# Head-tail adaptor protein and an antibody Fv: reading the interface step by step

Target, head-tail adaptor protein: MIISRLNNRITFFSLAPSVNDDGVPIENVRTDEYSCWAEIAKSTNKEFKEVTKETTDFYIRYRQNKLVDQIWKIDFDGRIYEIVQVEEDFLNHDLTKIKGVLVK

Starting antibody Fv, with heavy chain (HC) and light chain (LC) each numbered in order from its own first residue: VH: EVQLVESGGGVVQPGRSLRLSCAASGFTFSDYMMHWVRQAPGKGPEWVAVIASNGKNSHSADSVKGRFTISRDNSFNTLYLQMNSLGPEDTAVYYCAREDYSETLRDSGLLLGFWGQGTLVTVSS VL: QSVLTQPPSVSGAPGQRVTISCTGSSSVNLADNYVHWYQQLPGRAPKLLIFDDNKRPSGVPDRFSGSKSGTSASLAITGLQTEDEAYYYCQSVDDNIDVAVFGGGTKVTVL

Predicted structure:
Amino acid sequence: MIISRLNNRITFFSLAPSVNDDGVPIENVRTDEYSCWAEIAKSTNKEFKEVTKETTDFYIRYRQNKLVDQIWKIDFDGRIYEIVQVEEDFLNHDLTKIKGVLVK
Amino acid sequence: EVQLVESGGGVVQPGRSLRLSCAASGFTFSDYMMHWVRQAPGKGPEWVAVIASNGKNSHSADSVKGRFTISRDNSFNTLYLQMNSLGPEDTAVYYCAREDYSETLRDSGLLLGFWGQGTLVTVSS
Amino acid sequence: QSVLTQPPSVSGAPGQRVTISCTGSSSVNLADNYVHWYQQLPGRAPKLLIFDDNKRPSGVPDRFSGSKSGTSASLAITGLQTEDEAYYYCQSVDDNIDVAVFGGGTKVTVL
């Protein structure tokens, strides 16, 4: 019953550069790409070159035709994560594991 | 042996509230996400809301967001729908449904394997 | 403008074959999502008939079959019987928010 642990809702989104009608850069445009249920587990801190960052593991249902793009970001209840690893289960079609680093 | 029994429907005036209940038996209720689905007379089903198995997070259709609240009590094996600010467009048979899962493979589609018999809500002006 | 489009009705004589189509919309690409089918007998709740495009639950006769080609799904009933007179609904999942979406239903009439 691993799927019964998917008790949280998350949204994958992308950011794209944008300009106004005069070609002047403005804030990046967020596009929500996919919202689904997830199990969320915090990981131990890892050292990266200059900064130790908290990592979080997200487990979602594997969907053959809706693969997670590593350039997307995750919004969980207002917390924003950058995706650093995606592990799709192509053999068993079980859970997809996504490792994210909290950035906001 | 899975059974879902809805109750609490009736005839109400626009602007009023109703609370629906769904009694579950024959399975481990706390292992399953649960849904409300409604069916207006002569129409196909319309998904209304879903609640996580632990009851702490939910998601609702835009047509009912802010007016309807799904909840559950896992100790009493009961699913609820609080419906506020009812209008004629909410007239329907309301079903509770259990979302089913494959044990060996993730199902990429949302499967509603078991439905109750429904409870009728009529909003009459 | 239903999310999933089905014909409002089909009919056939006993023993004949009928088919029911189901097509998606801009937010539901049936090529990418499983399709489930439900049978609703008069005065009854919907009951699962076909899941994952073409699989039958235990107890569903093999004269019911599902298929999918491109963005269109189909339910076929062969050897049509009078008890098959019912409404049939297709169901899939929204591409972006992972919620159930249904067709408007098809009434099967046995002549």

Every structure, contact and ranking below is computed rather than measured, so whether any of these designs really binds is unknown.

## HC CDR3 and LC CDR1, near R63 and H93

Step 1. The swap is HC R106K + LC N33E. In the working design, HC R106 pairs backbone to backbone with target H93 and rests against H93 and D94, while the side chain of LC N33 hydrogen-bonds to target R63. Does changing both help?

Result: the pair is level with the working design by the score, so the working design stays. HC K106 keeps only a contact with H93, and LC E33 now forms a salt bridge with R63. Elsewhere, HC E99 loses its salt bridge with R61 and HC S108 its contact with R63. The new charge pair may offset these losses, but the two swaps were not separated.

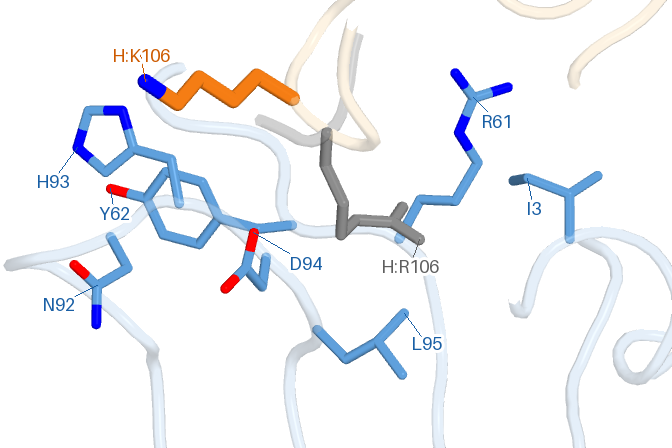
Close-up of HC R106K, with the old side chain gray, the new one orange and target residues I3, R61, Y62, N92, H93, D94 and L95 blue. Only one of the repeated predictions is pictured each time, with dashes for its possible hydrogen bonds; the description keeps to bonds found in a majority of the models.

Step 2. The swap is HC L105Y. HC L105 sits in CDR3 and only grazes target H93. What does a larger, aromatic side chain do here?

Result: by the score, nothing separates the two, and L105 is kept. The tyrosine reaches I2, I3, R61, D94 and L95, and its side chain hydrogen-bonds to the backbone of I3. That is a long list of new contacts for no predicted gain, and the contacts do not explain why.

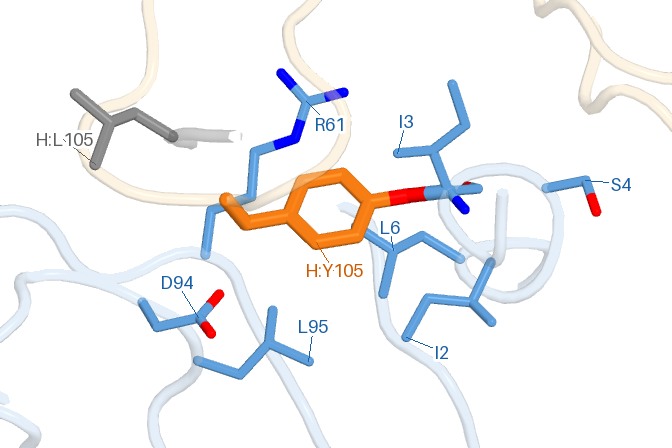
Close-up of HC L105Y, the old binder laid onto the new pose, with target residues I2, I3, S4, L6, R61, D94 and L95.

## HC CDR2 and the LC loops, around N7, W37 and R63

Step 3. The swap is HC V50F + LC D32Y. HC V50, in CDR2, lies against target W37. LC D32, in CDR1, touches target N65. Both replacements are large and aromatic. How does the design fare?

Result: it is far inferior by the score, and the working design is unchanged. Neither new residue is placed with any certainty, so there are no new contacts to interpret. Added bulk at one or both positions may be hard to accommodate, but the pair cannot show which swap does the harm.

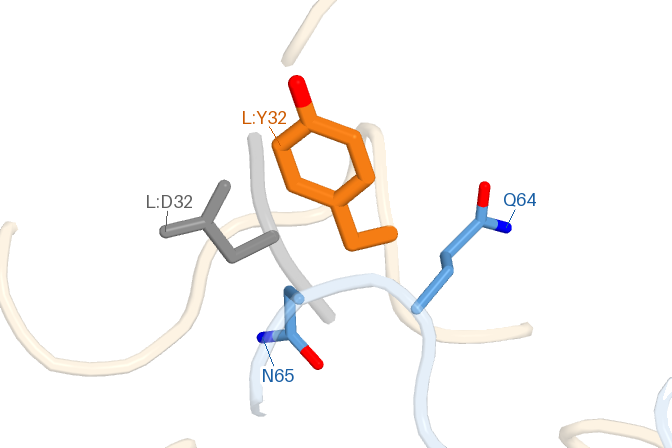
Close-up of LC D32Y, with target residues Q64 and N65.

Step 4. The swap is HC S53L. The side chain of HC S53, in CDR2, hydrogen-bonds to the backbone of target S4 and to N7, and its backbone also hydrogen-bonds to N7. What happens when a nonpolar side chain takes its place?

Result: the leucine version is inferior by the score, and S53 remains. L53 rests against S4 and keeps the backbone hydrogen bond to N7, but both side-chain hydrogen bonds are gone. HC E99 also loses its salt bridge with R61. A likely reason is that leucine cannot replace serine's polar contacts.

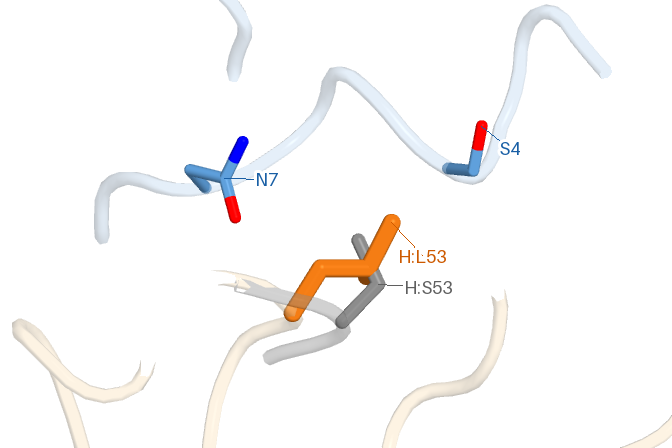
Close-up of HC S53L, with target residues S4 and N7.

Step 5. The swap is LC D98M. LC D98, in CDR3, forms a salt bridge with target R63. Can an uncharged, mostly nonpolar side chain serve as well?

Result: the score puts the two on a par, and D98 is carried forward. M98 gives up the salt bridge but lies against Y34, C36 and R63, and LC D32 gains a hydrogen bond to N65. The broader nonpolar contact probably makes up for the lost charge pair.

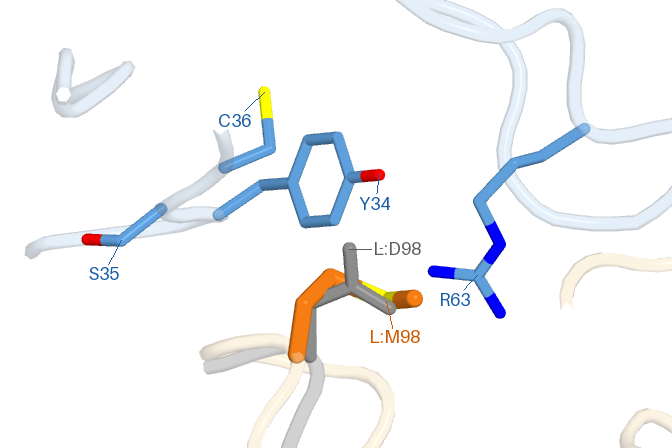
Close-up of LC D98M, with target residues Y34, S35, C36 and R63.

Step 6. The swap is HC S58G. HC S58, near the end of CDR2, makes only a light contact with target W37. Does removing its side chain matter?

Result: there is no real change by the score, and S58 stays. G58 makes the same light contact with W37, although HC S108 loses its contact with R63. The serine side chain apparently contributes little here.

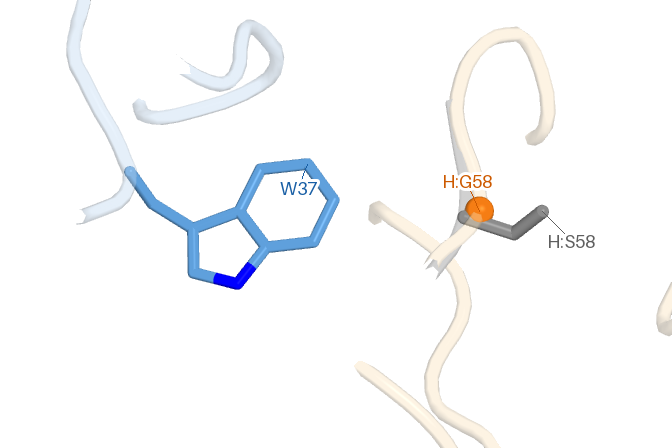
Close-up of HC S58G, with target residue W37.

Step 7. The swap is HC S58Y + LC D32H. HC S58 still brushes target W37, and LC D32 still touches N65. Do two larger side chains do more?

Result: they finish even with the working design by the score, so neither is adopted. HC Y58 comes no closer to W37 than serine did, and LC H32 keeps the contact with N65. The backbone of LC A31 gains a hydrogen bond to N65. With the main contacts so little altered, an even result is unsurprising, though the pair leaves each swap's own effect open.

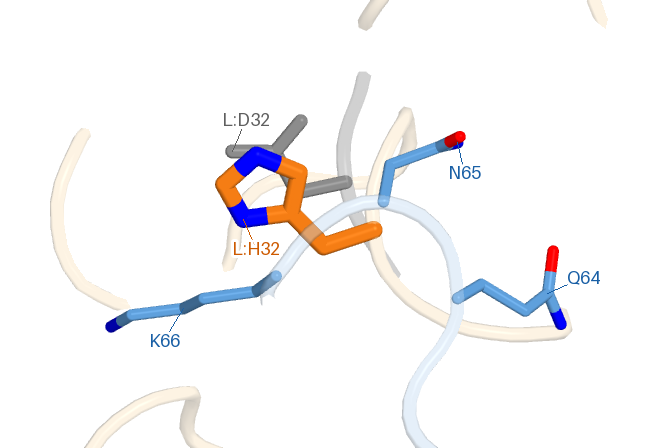
Close-up of LC D32H, with target residues Q64, N65 and K66.

## HC CDR3 and HC CDR2, near N92 and N7

Step 8. The swap is HC S102D. HC S102 is in CDR3 but has no lasting contact with the target. Does a negative charge here change anything?

Result: the design is neither superior nor inferior by the score, and S102 is retained. D102 finds no lasting partner either, and HC S108 loses its contact with R63. The added charge probably sits too far from the target to matter much.

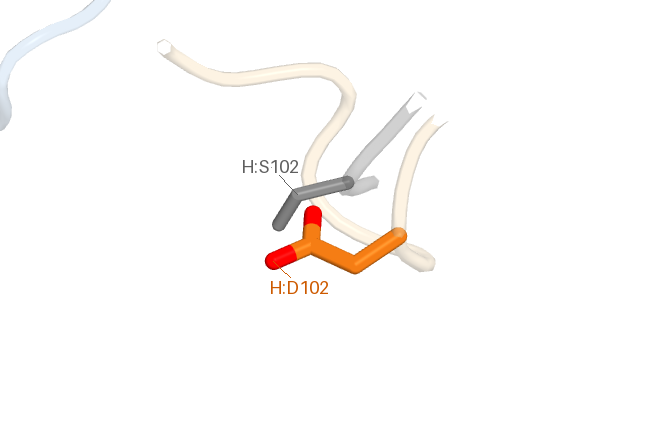
Close-up of HC S102D, where no target residue is close enough to be drawn.

Step 9. The swap is HC N54Q. HC N54, in CDR2, touches target N7, and its backbone hydrogen-bonds to the same residue. Glutamine carries the same amide group on a side chain one carbon longer. Is it an equal substitute?

Result: glutamine is far inferior by the score, and N54 remains. Q54 has no dependable predicted placement, so the contacts cannot say what fails. The extra length may not suit the space beside N7, since the chemical group itself is unchanged.

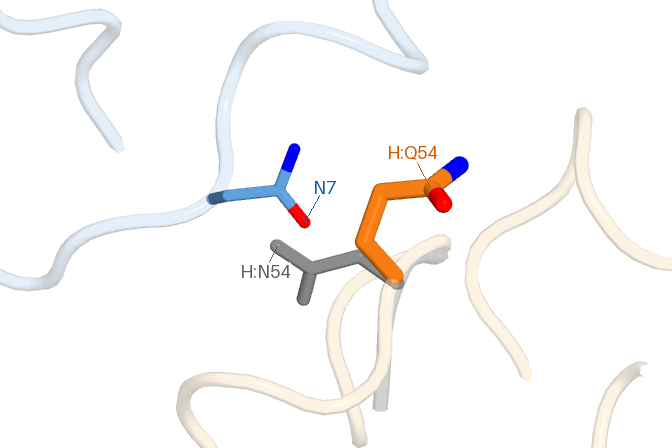
Close-up of HC N54Q, with target residue N7.

Step 10. The swap is HC T104G. HC T104, in CDR3, has only a faint contact with target N92. What is lost with its side chain?

Result: nothing that the score registers, and T104 is kept. G104 has no lasting contact with the target, and HC S108 again loses its touch on R63. The threonine's contact was probably too slight to count for much.

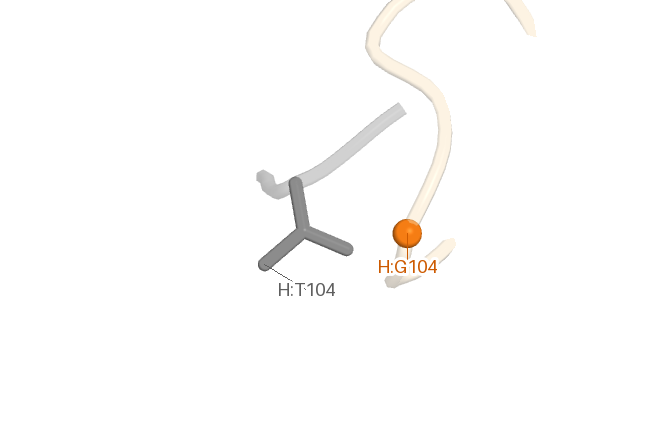
Close-up of HC T104G, where no target residue is close enough to be drawn.

## HC CDR2, LC CDR1 and HC CDR3, around W37, N65 and D94

Step 11. The swap is HC A52P + LC D32N. HC A52, in CDR2, touches target N7 and W37, and LC D32 touches N65. How does the pair compare?

Result: it is superior by the score, and both swaps enter the working design. HC P52 keeps the contacts with N7 and W37, while LC N32 has only slight contact with Q64 and N65. HC H59 now also reaches W37, but the HC S53 side chain loses its hydrogen bond to N7 and HC S108 its contact with R63. These mixed changes do not clearly explain the gain, and the credit cannot be divided between the two swaps.

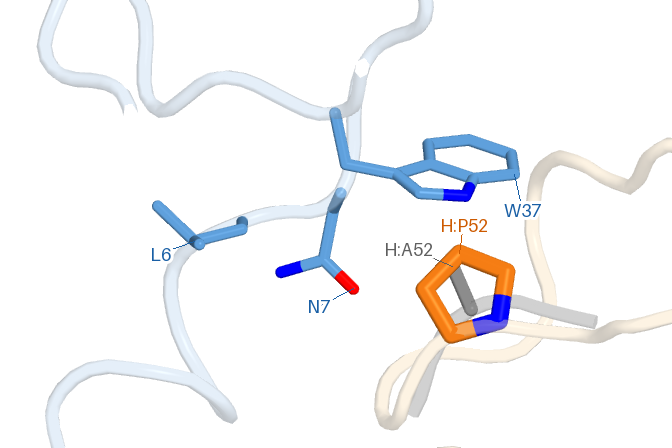
Close-up of HC A52P, with target residues L6, N7 and W37.

Step 12. The swap is HC R106I. In the new working design, HC R106 touches target I2 and D94 and forms a salt bridge with D94. Can isoleucine take over?

Result: the two tie by the score, and R106 stays. I106 loses the salt bridge but rests against I3, D94 and L95. Added nonpolar contact probably balances the missing charge pair.

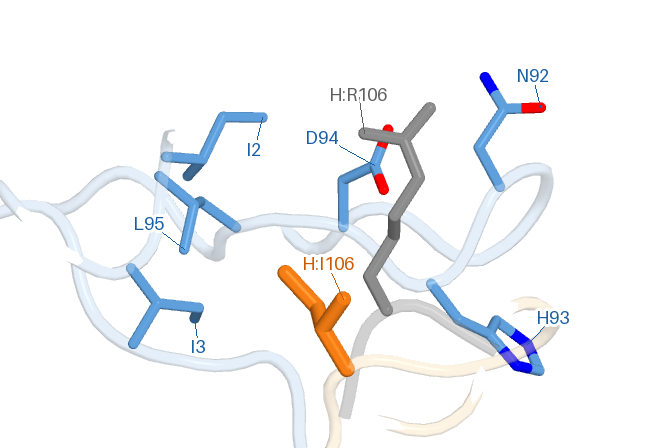
Close-up of HC R106I, with target residues I2, I3, N92, H93, D94 and L95.

Step 13. The swap is HC S58Y, now alone and beside HC P52 and LC N32. HC S58 still has only a light contact with target W37. Does tyrosine do more in this setting?

Result: it does not, as the score is about the same and S58 is kept. Y58 touches W37 as lightly as serine did. HC Y32 gains a contact with M1, but that brings no predicted advantage. The larger side chain seems to find little extra surface here.

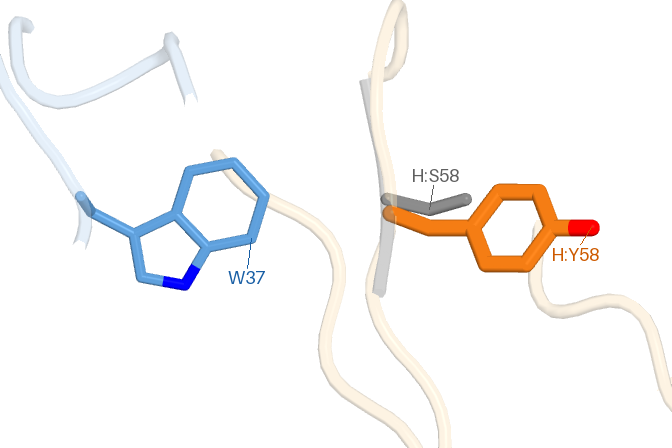
Close-up of HC S58Y, with target residue W37.

## HC CDR3 and LC CDR3, around R61, R63 and H93

Step 14. The swap is HC G109Y. HC G109, late in CDR3, has no side chain and no lasting contact with the target. What can a tyrosine add?

Result: tyrosine is superior by the score and joins the working design. Y109 lies against target R61 and R63. HC Y101 also reaches R61, and the backbones of HC R106 and S108 each gain a hydrogen bond to it. A large aromatic side chain probably gives the two arginines a surface that glycine could not.

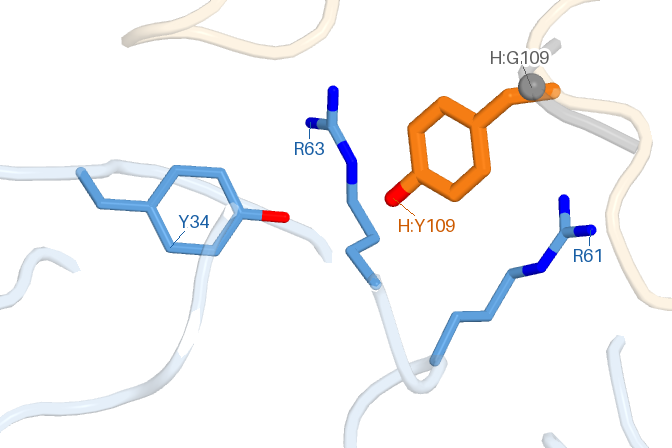
Close-up of HC G109Y, with target residues Y34, R61 and R63.

Step 15. The swap is HC D107L. HC D107, two residues before the new tyrosine, touches target H93 and hydrogen-bonds to it. Can a nonpolar side chain hold this place?

Result: leucine is far inferior by the score, so D107 remains. L107 touches Q64 instead of H93. The R61 contacts of HC Y101, R106 and S108 disappear, even as HC S53 regains side-chain hydrogen bonds to N7 and the S4 backbone, and the LC D95 backbone gains one to R63. Leucine's inability to hydrogen-bond to H93 is a likely part of the cause.

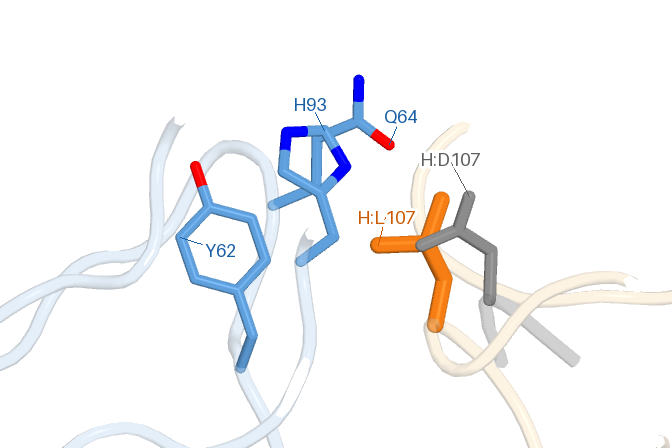
Close-up of HC D107L, with target residues Y62, Q64 and H93.

Step 16. The swap is LC D94E. LC D94, in CDR3, has no lasting contact with the target. Glutamate keeps the negative charge and adds one carbon. Does that matter?

Result: glutamate is superior by the score and is carried forward. The backbone of E94, not its side chain, hydrogen-bonds to target R63. HC Y109 gains a side-chain hydrogen bond to the R61 backbone, LC N96 touches E33, and LC I97 touches S35. Against that, LC D98 loses its salt bridge with R63 and its contact with Y34, and the LC I97 backbone loses its hydrogen bond to R9. The contacts only partly explain the gain.

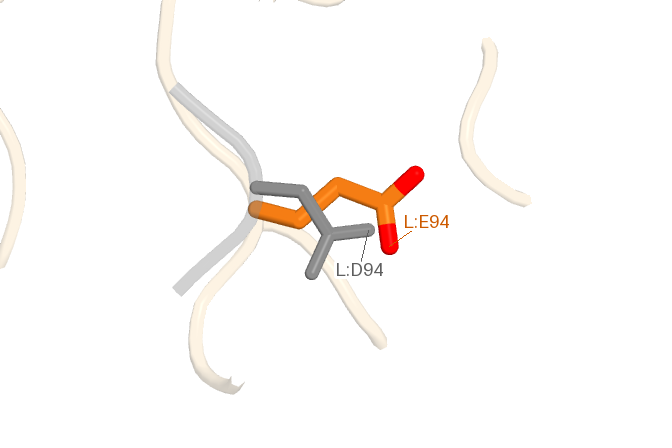
Close-up of LC D94E, where no target residue is close enough to be drawn.

The last working design is the overall best, far superior to the start by the score. It carries HC A52P, LC D32N, HC G109Y and LC D94E: VH: EVQLVESGGGVVQPGRSLRLSCAASGFTFSDYMMHWVRQAPGKGPEWVAVIPSNGKNSHSADSVKGRFTISRDNSFNTLYLQMNSLGPEDTAVYYCAREDYSETLRDSYLLLGFWGQGTLVTVSS VL: QSVLTQPPSVSGAPGQRVTISCTGSSSVNLANNYVHWYQQLPGRAPKLLIFDDNKRPSGVPDRFSGSKSGTSASLAITGLQTEDEAYYYCQSVEDNIDVAVFGGGTKVTVL

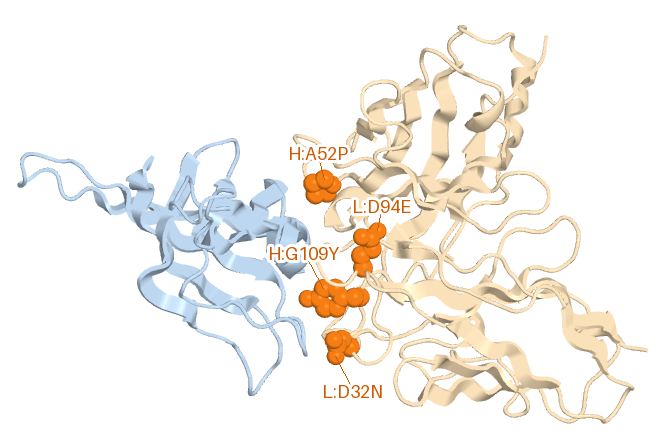
The whole final complex, with the target pale blue, the binder pale orange and the side chains that differ from the start shown as orange spheres.

## What this target wants from a binder

The predictions favor a compact, partly polar HC CDR2 against target N7 and W37. HC M33, V50, P52, N57 and H59 all meet W37 in the final model. At HC 53, a small polar side chain is favored over leucine, and at HC 54, asparagine is strongly favored over the longer glutamine. HC A52P arrived with LC D32N, so its own value is unproven. HC V50F and LC D32Y fail together, which makes bulk there a risk without showing which one is at fault.

Around target R61 and R63, they favor acidic and aromatic partners. HC E99 forms a salt bridge with R61, and HC Y109 covers both arginines. At HC 107, aspartate, which hydrogen-bonds to H93, is strongly favored over leucine. LC D94E helps, though its side chain has no clear role. LC D98 pairs with R9 in the final model, but methionine ranked level there earlier, so a charge at that position looks useful rather than essential.

Some positions look permissive. HC 58, 102, 104, 105 and 106 accepted the changes tried without a clear shift, so more contacts or more bulk there should not be expected to improve the predicted ranking. The main things to avoid are nonpolar replacements where HC S53 and D107 make polar contacts, and extra length at HC N54.